# Fitting a nanobody to methylmalonyl-CoA epimerase

This site on methylmalonyl-CoA epimerase from Gemmatimonadota poses a mixed chemical problem. Greasy side chains lie among charged residues and histidines, so a binder must cover nonpolar surface without leaving buried polar groups short of partners.

The target sequence: MNGLPLDHVGVAVPSIQESAAIFEPVTGATCSHIEELPEQDVNVAFLGSVELIEPRSDSSPIARFLASHGPGLHHIAYRVADLRETLQHLNTREFQLIDQNPRPGAQGHLVAFIHPKSTGGTLIELVQHVR

The starting nanobody, 121 residues long: EVQLVESGGRLVRTGGSLRLSCAASGDISIYNAIGWFRQAPGKEREVVAEINSRLDRTWHADFVKGRFTISRDNAKNTVYLQMNSLKPEDTAVYYCAAVLYLRPGDYFDHWGQGTQVTVSS

The two are predicted to dock like this:
């Protein structure tokens, strides 16, 4: 297979519980346990490669996304073997990065976002699974 | 290249009104929103209101609901903050910025230099 594997697609929703009832039959997957991420002001759950993201407060970035955009696609994520190395490579190719260094994400993985200016407006996350 | 420039800040009396302007240049469509923010002396910068970069959908912080309204004039490529019923606690430097709503937090870009609003008793 050429290229980086897709890790997940993030979808902003008002409620994971309510949205899971819709996404389970569409994806054929069962909703995972809800993971609380209080420092990020969201809760997340996975249905296969779909990440449902709900806000924990009215000031959450995801709550403000929902207010101004409605529910829907938030980002796509690609899995990388070595996130620091990938970020260094993208910098030499003059990509703009939101995150210059990896940071913690859901499920204990390391993540970084590429600036949408370099991707034509799509928010792309790079994910390194921690062993 | 995106640039955002604030204007319209001045001294006003309690109960007064003021409209701030944020003139935009460049392509803001890749951002989720343009926002107004404020920073009072000794306090952290806080979000006041945001407007979708393409649509007239908005968000306002609770502490300004009913008093402040964010809006846009697409012909002038300008975002406004209409501030009514001003209080001394609204005294701050007001900034505009481009916003991306990330899962682990906000990302703000292209900050203006700010415009001072002072509300006197």
């Amino acid at each position: 297979m050429n290229g980086l594997p897709l890790d997940h697609v993030g979808v902003a929703v008002p409620s994971i519980q309510e949205s899971a009832a819709i996404f389970e039959p569409v994806t054929g997957a069962t909703c995972s346990h809800i993971e609380e991420l209080p420092e990020q002001d969201v809760n997340v759950a996975f249905l296969g490669s779909v990440e449902l993201i709900e806000p924990r407060s009215d000031s959450s970035p995801i709550a403000r996304f929902l207010a101004s955009h409605g529910p829907g696609l938030h980002h796509i994520a690609y899995r990388v073997a070595d996130l620091r190395e990938t970020l260094q490579h993208l910098n030499t190719r003059e990509f703009q990065l939101i995150d210059q260094n990896p940071r913690p994400g859901a499920q204990g993985h390391l993540v970084a976002f590429i600036h949408p200016k370099s991707t034509g407006g799509t928010l792309i996350e790079l994910v390194q699974h921690v062993r | 290249e995106v640039q955002l420039v604030e204007s319209g800040g001045r001294l006003v009396r309690t109960g007064g009104s003021l409209r701030l302007s944020c003139a935009a240049s460049g392509d803001i469509s890749i951002y989720n929103a343009i926002g107004w923010f404020r920073q009072a002396p000794g306090k952290e910068r806080e979000v006041v209101a945001e407007i979708n970069s393409r649509l007239d959908r908005t968000w306002h912080a609770d502490f300004v609901k009913g008093r402040f309204t964010i809006s846009r004039d697409n012909a002038k490529n300008t975002v406004y903050l209409q501030m009514n019923s001003l209080k001394p606690e609204d005294t701050a430097v007001y900034y505009c910025a481009a916003v991306l709503y990330l899962r682990p937090g906000d990302y703000f870009d292209h900050w203006g230099q700010g415009t001072q609003v002072t509300v006197s008793s």

All structures and binding effects here are computed predictions, not measurements. Numbering is sequential along each chain, with no antibody scheme. Each candidate is built from and compared with the best design so far, called the reference. CDR1, CDR2 and CDR3 are the nanobody's binding loops.

## E50V and L100I

Q: Binder Glu50 in CDR2 forms a salt bridge with target Arg64, and Leu100 in CDR3 rests against target Pro116. Is E50V with L100I an upgrade or a downgrade?

A: A large predicted downgrade. No reliable bound arrangement emerges. Losing the salt bridge is a plausible cause, but this pair cannot separate the swaps.

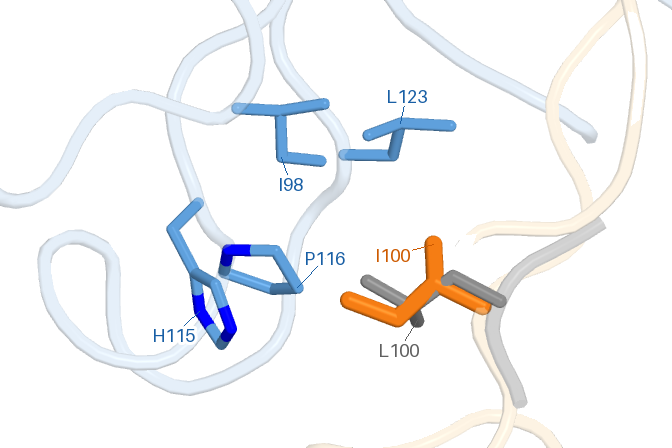
L100I, with the old side chain gray, the new one orange, and target Ile98, His115, Pro116 and Leu123 blue. In every panel, a dashed line is a polar contact in that particular model; the description keeps to bonds found in a majority of the models.

## R103Y

Q: Binder Arg103 in CDR3 bridges to target Glu51 and Glu125 and touches Ile53. Should R103Y bind worse than the reference?

A: No, it is predicted to bind better, and it becomes the reference. Tyrosine hydrogen-bonds to target Glu51 and contacts Val42, Val44 and Ile53. Its ring probably suits this nonpolar patch, while its hydroxyl still offers the acid a partner.

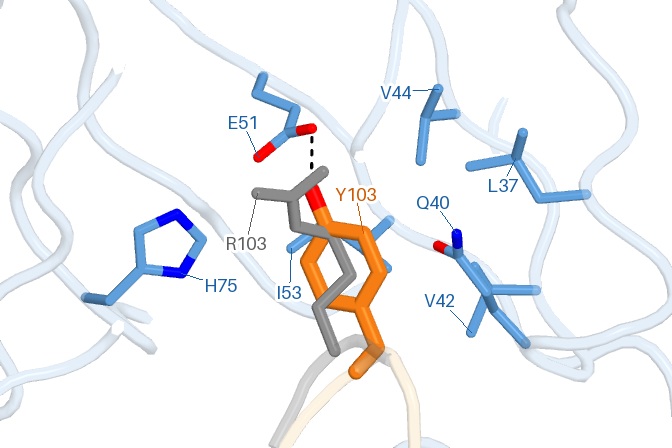
R103Y among target Val42, Val44, Glu51 and Ile53.

## Y107R

Q: Binder Tyr107 in CDR3 lies against target Ile98 and His115. Does Y107R raise, lower or preserve binding?

A: It preserves predicted binding, and the reference stays. Arginine hydrogen-bonds to the backbone of target Ile98, while binder Leu100 reaches target His115, perhaps offsetting the lost ring.

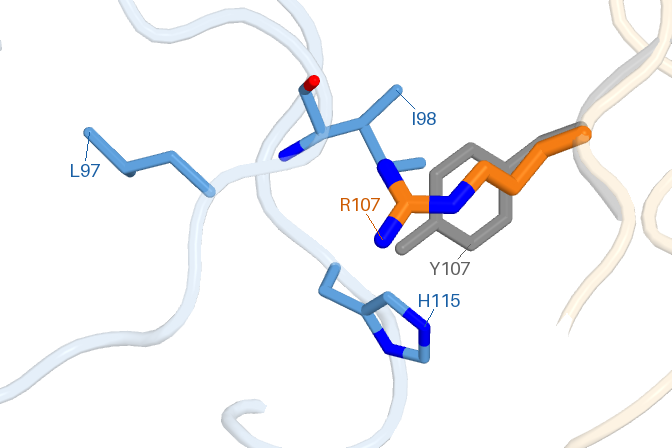
Y107R beside target Leu97, Ile98 and His115.

## P104A

Q: Binder Pro104 in CDR3 touches target Gln40 and Arg103. Does P104A make a better binder?

A: No, they are predicted to be on par, so proline stays. Alanine's backbone hydrogen-bonds to target Arg103. Binder Tyr103 trades target Val44 and Glu51 for His74 and Phe113, apparently an even exchange.

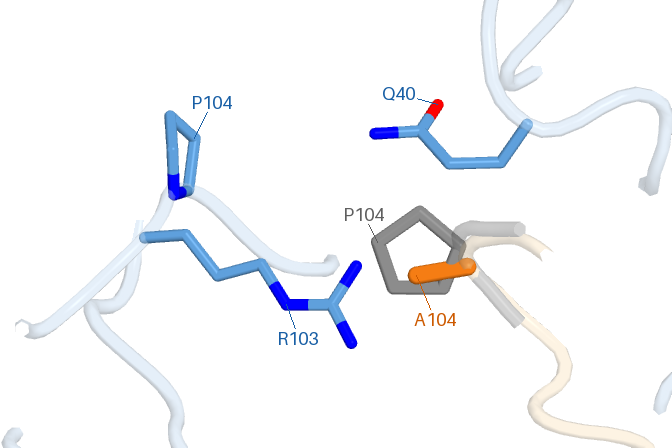
P104A beside target Gln40, Arg103 and Pro104.

## L102I and P104A

Q: In CDR3, binder Leu102 contacts target Ile98 and Leu123, and binder Pro104 meets target Gln40 and Arg103. Is L102I with P104A an upgrade or a downgrade?

A: Neither; it is a predicted sideways move and is not kept. Isoleucine adds target Phe113, but alanine makes little contact and binder Tyr103 loses target Val44. The gains and losses may cancel.

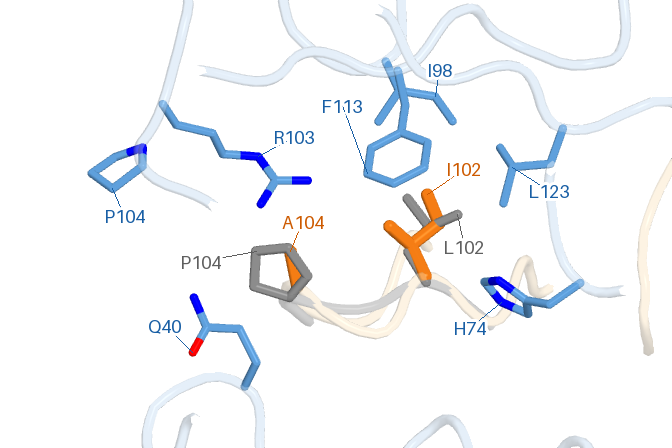
L102I and P104A with target Gln40, Ile98, Arg103, Phe113 and Leu123.

## E50Y

Q: Binder Glu50 pairs its negative charge with target Arg64. Should E50Y bind worse than the reference?

A: Yes, it is predicted to be far worse, with no dependable placement on the target. Tyrosine is neutral and bulky, so lost charge, crowding or both could be responsible.

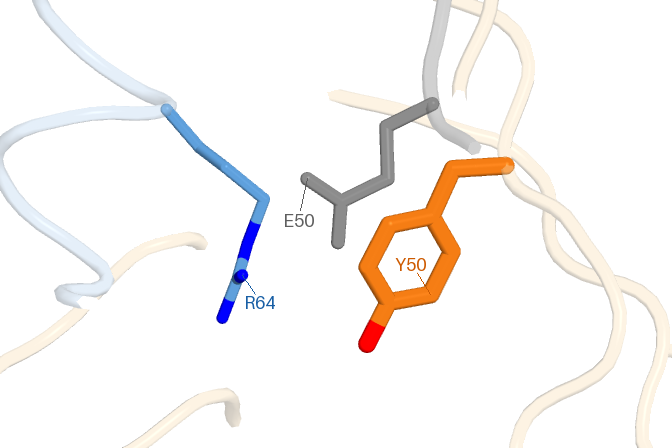
E50Y beside target Arg64.

## N32D

Q: Binder Asn32 in CDR1 sits against target His69. Does N32D raise, lower or preserve binding?

A: It raises predicted binding and joins the reference. Aspartate keeps the contact and adds a hydrogen bond to target His69, while binder Asn52 and Tyr101 gain contacts with target Ser68. A carboxylate of nearly unchanged size may be a better partner for histidine.

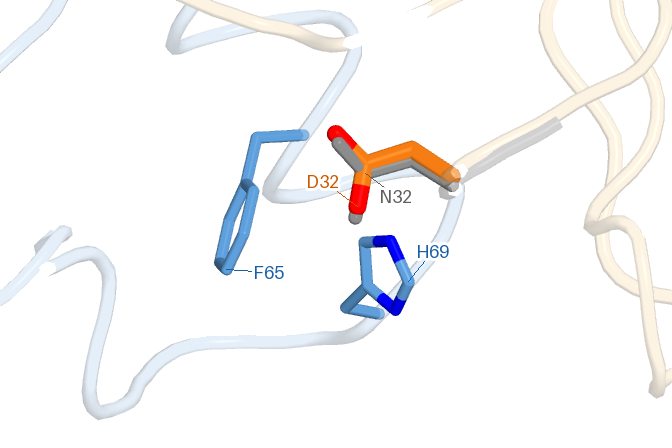
N32D beside target Phe65 and His69.

## F108W

Q: Binder Phe108 in CDR3 only grazes target Arg64. Is the F108W version a better binder?

A: No, it is predicted to be much poorer, and its position on the target becomes uncertain. The old contact does not explain this; the larger ring might disturb the loop's own shape.

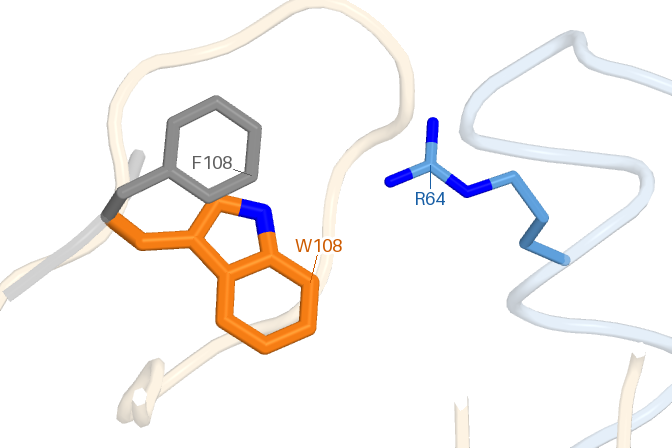
F108W laid onto the earlier design's pose, near target Arg64.

## D32E and Y101H

Q: Binder Asp32 hydrogen-bonds to target His69. Tyr101 in CDR3 contacts target Arg64, Phe65 and Ser68, with a backbone hydrogen bond to His74. Is D32E with Y101H an upgrade or a downgrade?

A: A large predicted downgrade. Glutamate touches target Phe65 and His69 without the hydrogen bond. Histidine keeps most of tyrosine's contacts, trading target Ser68 for Pro61. The longer acid, the smaller ring or both may be at fault.

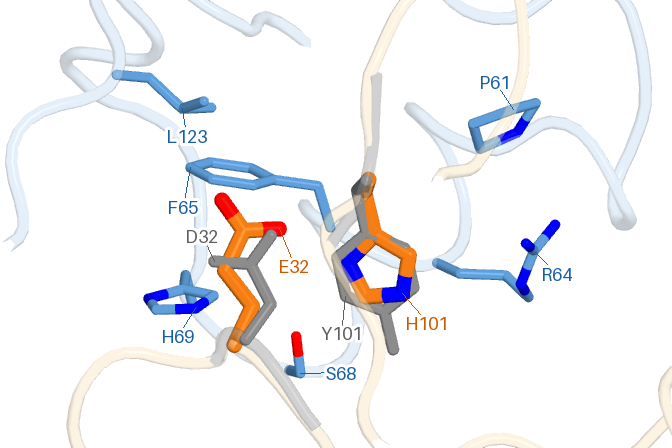
D32E and Y101H with target Pro61, Arg64, Phe65, Ser68 and His69.

## N52I and Y103W

Q: Binder Asn52 in CDR2 hydrogen-bonds to target Ser68 and His69, while binder Tyr103 nestles among target Val42, Val44, Glu51 and Ile53. Should N52I with Y103W bind worse?

A: Yes, far worse in the prediction, which yields no convincing complex. Isoleucine's side chain cannot hydrogen-bond, and tryptophan may be too large, but neither swap is tested alone.

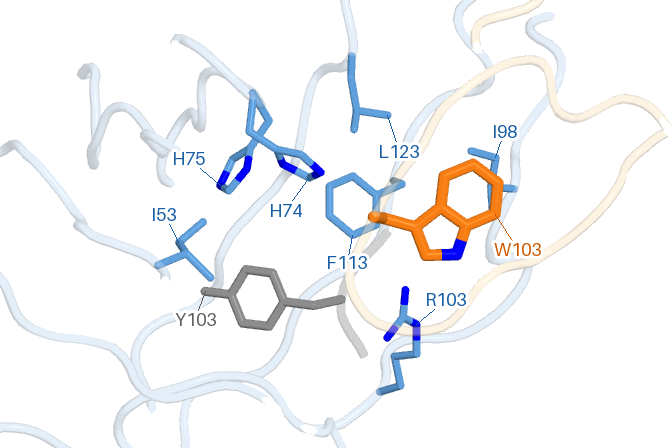
Y103W laid onto the earlier design's pose, near target Ile53, His74, His75 and Phe113.

## D32L

Q: Consider D32L, which replaces the binder aspartate bonded to target His69. Does it raise, lower or preserve binding?

A: It sharply lowers predicted binding. Leucine touches target Phe65 and His69 and makes a backbone hydrogen bond to the latter. Greasy contact seems a poor substitute for the small acid.

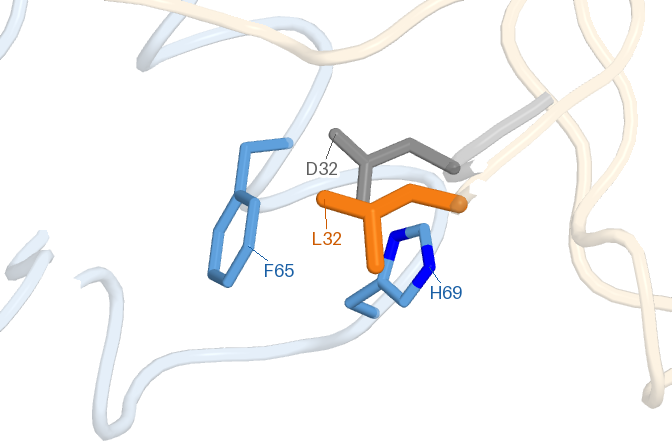
D32L beside target Phe65 and His69.

## P104A alongside Asp32

Q: Binder Pro104 still touches target Gln40 and Arg103, now with a backbone hydrogen bond to that arginine. Does P104A make a better binder in this setting?

A: No, they are again predicted to be on par, and proline stays. The backbone bond survives, while binder Tyr103 trades target Val44 and Glu51 for Ile62, His74 and His75. The proline ring appears dispensable.

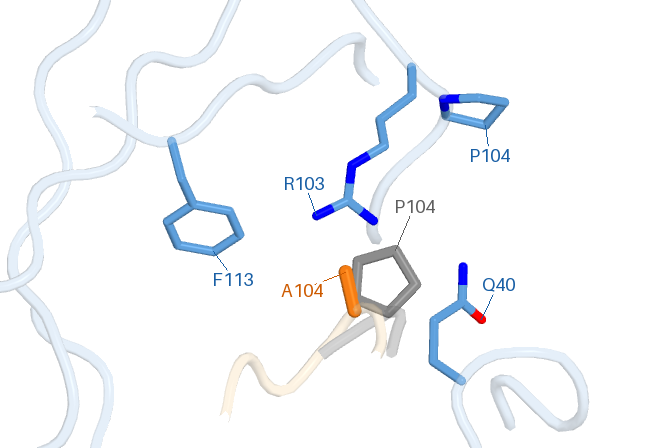
P104A with target Gln40, Arg103, Pro104 and Phe113.

## E50D and Y107L

Q: Binder Glu50 bridges to target Arg64, and binder Tyr107 covers target Ile98 and His115. Is E50D with Y107L an upgrade or a downgrade?

A: A predicted downgrade. Aspartate retains the bridge, and leucine keeps target Ile98 but loses His115. Binder Tyr31 and Asp109 gain bonds to target Lys117, apparently too little to make up for a shorter acid, a missing ring or both.

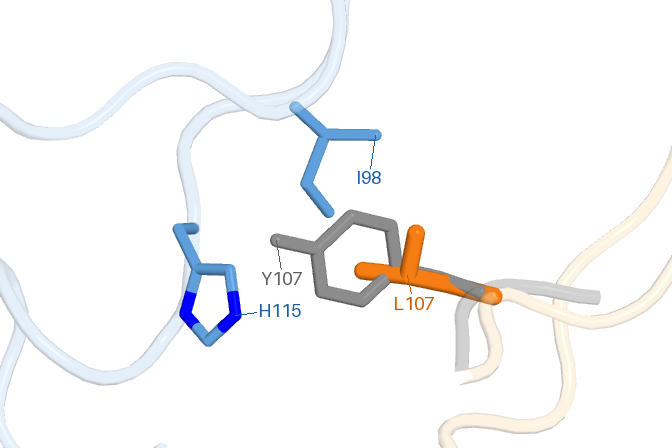
Y107L beside target Ile98 and His115.

## Y31H

Q: Binder Tyr31 in CDR1 leans on target His115. Should Y31H bind worse than the reference?

A: No, it is expected to bind about the same, and tyrosine stays. The smaller ring hardly reaches target His115, but binder Leu100 picks up that contact and may compensate.

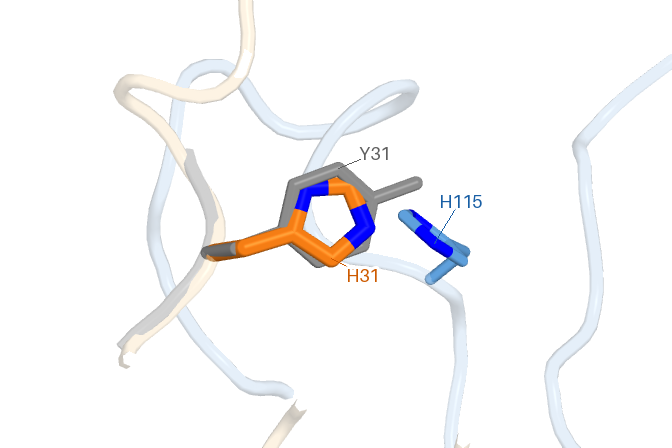
Y31H beside target His115.

## D32T

Q: Consider D32T, at the binder aspartate that touches and hydrogen-bonds to target His69. Does it raise, lower or preserve binding?

A: It greatly lowers predicted binding. Threonine still touches target His69 but loses the bond, and binder Asn52 and Tyr101 lose contacts with target Ser68. Being small and polar is apparently not enough.

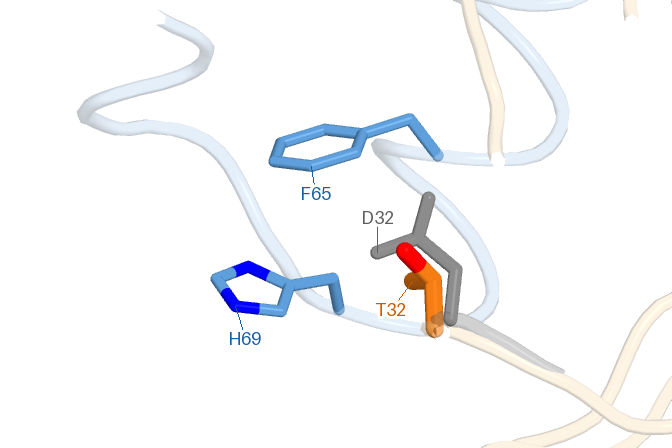
D32T beside target Phe65 and His69.

## R57G and L100I

Q: Binder Arg57 in CDR2 hydrogen-bonds to the backbone of target Ala67 and touches Ser68, while binder Leu100 rests on target Pro116. Does R57G with L100I make a better binder?

A: Yes, it is the better predicted binder and becomes the reference. Glycine makes almost no contact, while isoleucine spans target Ile98, His115 and Pro116. Binder Asp32 now holds target His69 only through a backbone hydrogen bond. Broader nonpolar contact or a more flexible CDR2 could explain the gain, but neither swap is isolated.

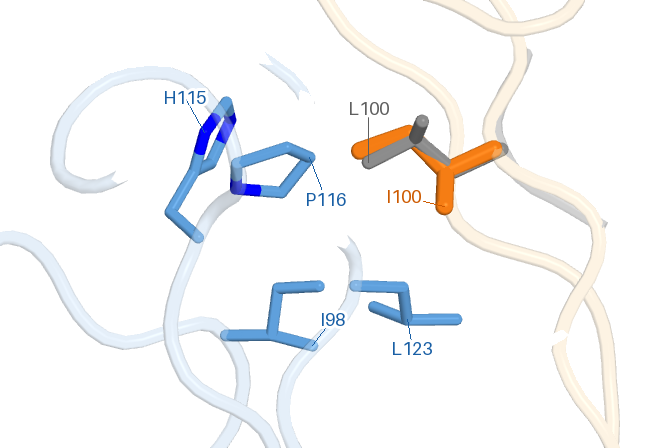
L100I with target Ile98, His115, Pro116 and Leu123.

## What this target wants

The best design carries N32D, R57G, L100I and R103Y. It is predicted to bind far better than the start, with a confidently modelled interface.

Its sequence: EVQLVESGGRLVRTGGSLRLSCAASGDISIYDAIGWFRQAPGKEREVVAEINSRLDGTWHADFVKGRFTISRDNAKNTVYLQMNSLKPEDTAVYYCAAVIYLYPGDYFDHWGQGTQVTVSS

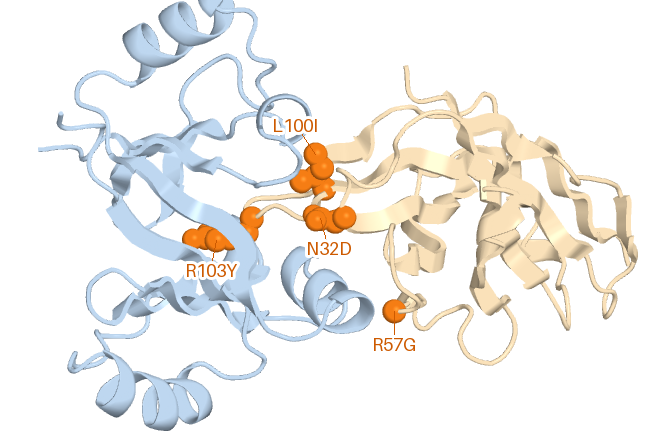
The final complex, with the target pale blue, the binder pale orange and side chains that differ from the start as orange spheres.

The predictions favor a CDR3 rich in nonpolar and aromatic side chains. Binder Ile100, Leu102 and Tyr107 gather around target Ile98, and binder Tyr101 lies along the helix bearing target Arg64 and Phe65. At binder position 103, tyrosine does better than arginine despite giving up salt bridges.

The polar positions look exacting. Binder position 32, facing target His69, favors aspartate over asparagine, and strongly over leucine or threonine. Because the final design lacks that side chain's hydrogen bond, charge and size may matter more than the bond itself. Binder Glu50 and Asp106 supply acids for target Arg64, and binder Asn52 bonds to target Ser68 and His69.

Binder positions 31, 104 and 107 tolerate the single swaps tried, without gain. The predictions argue against removing the acid at binder position 32 or 50, and against tryptophan at 108, even though the phenylalanine there scarcely meets the target.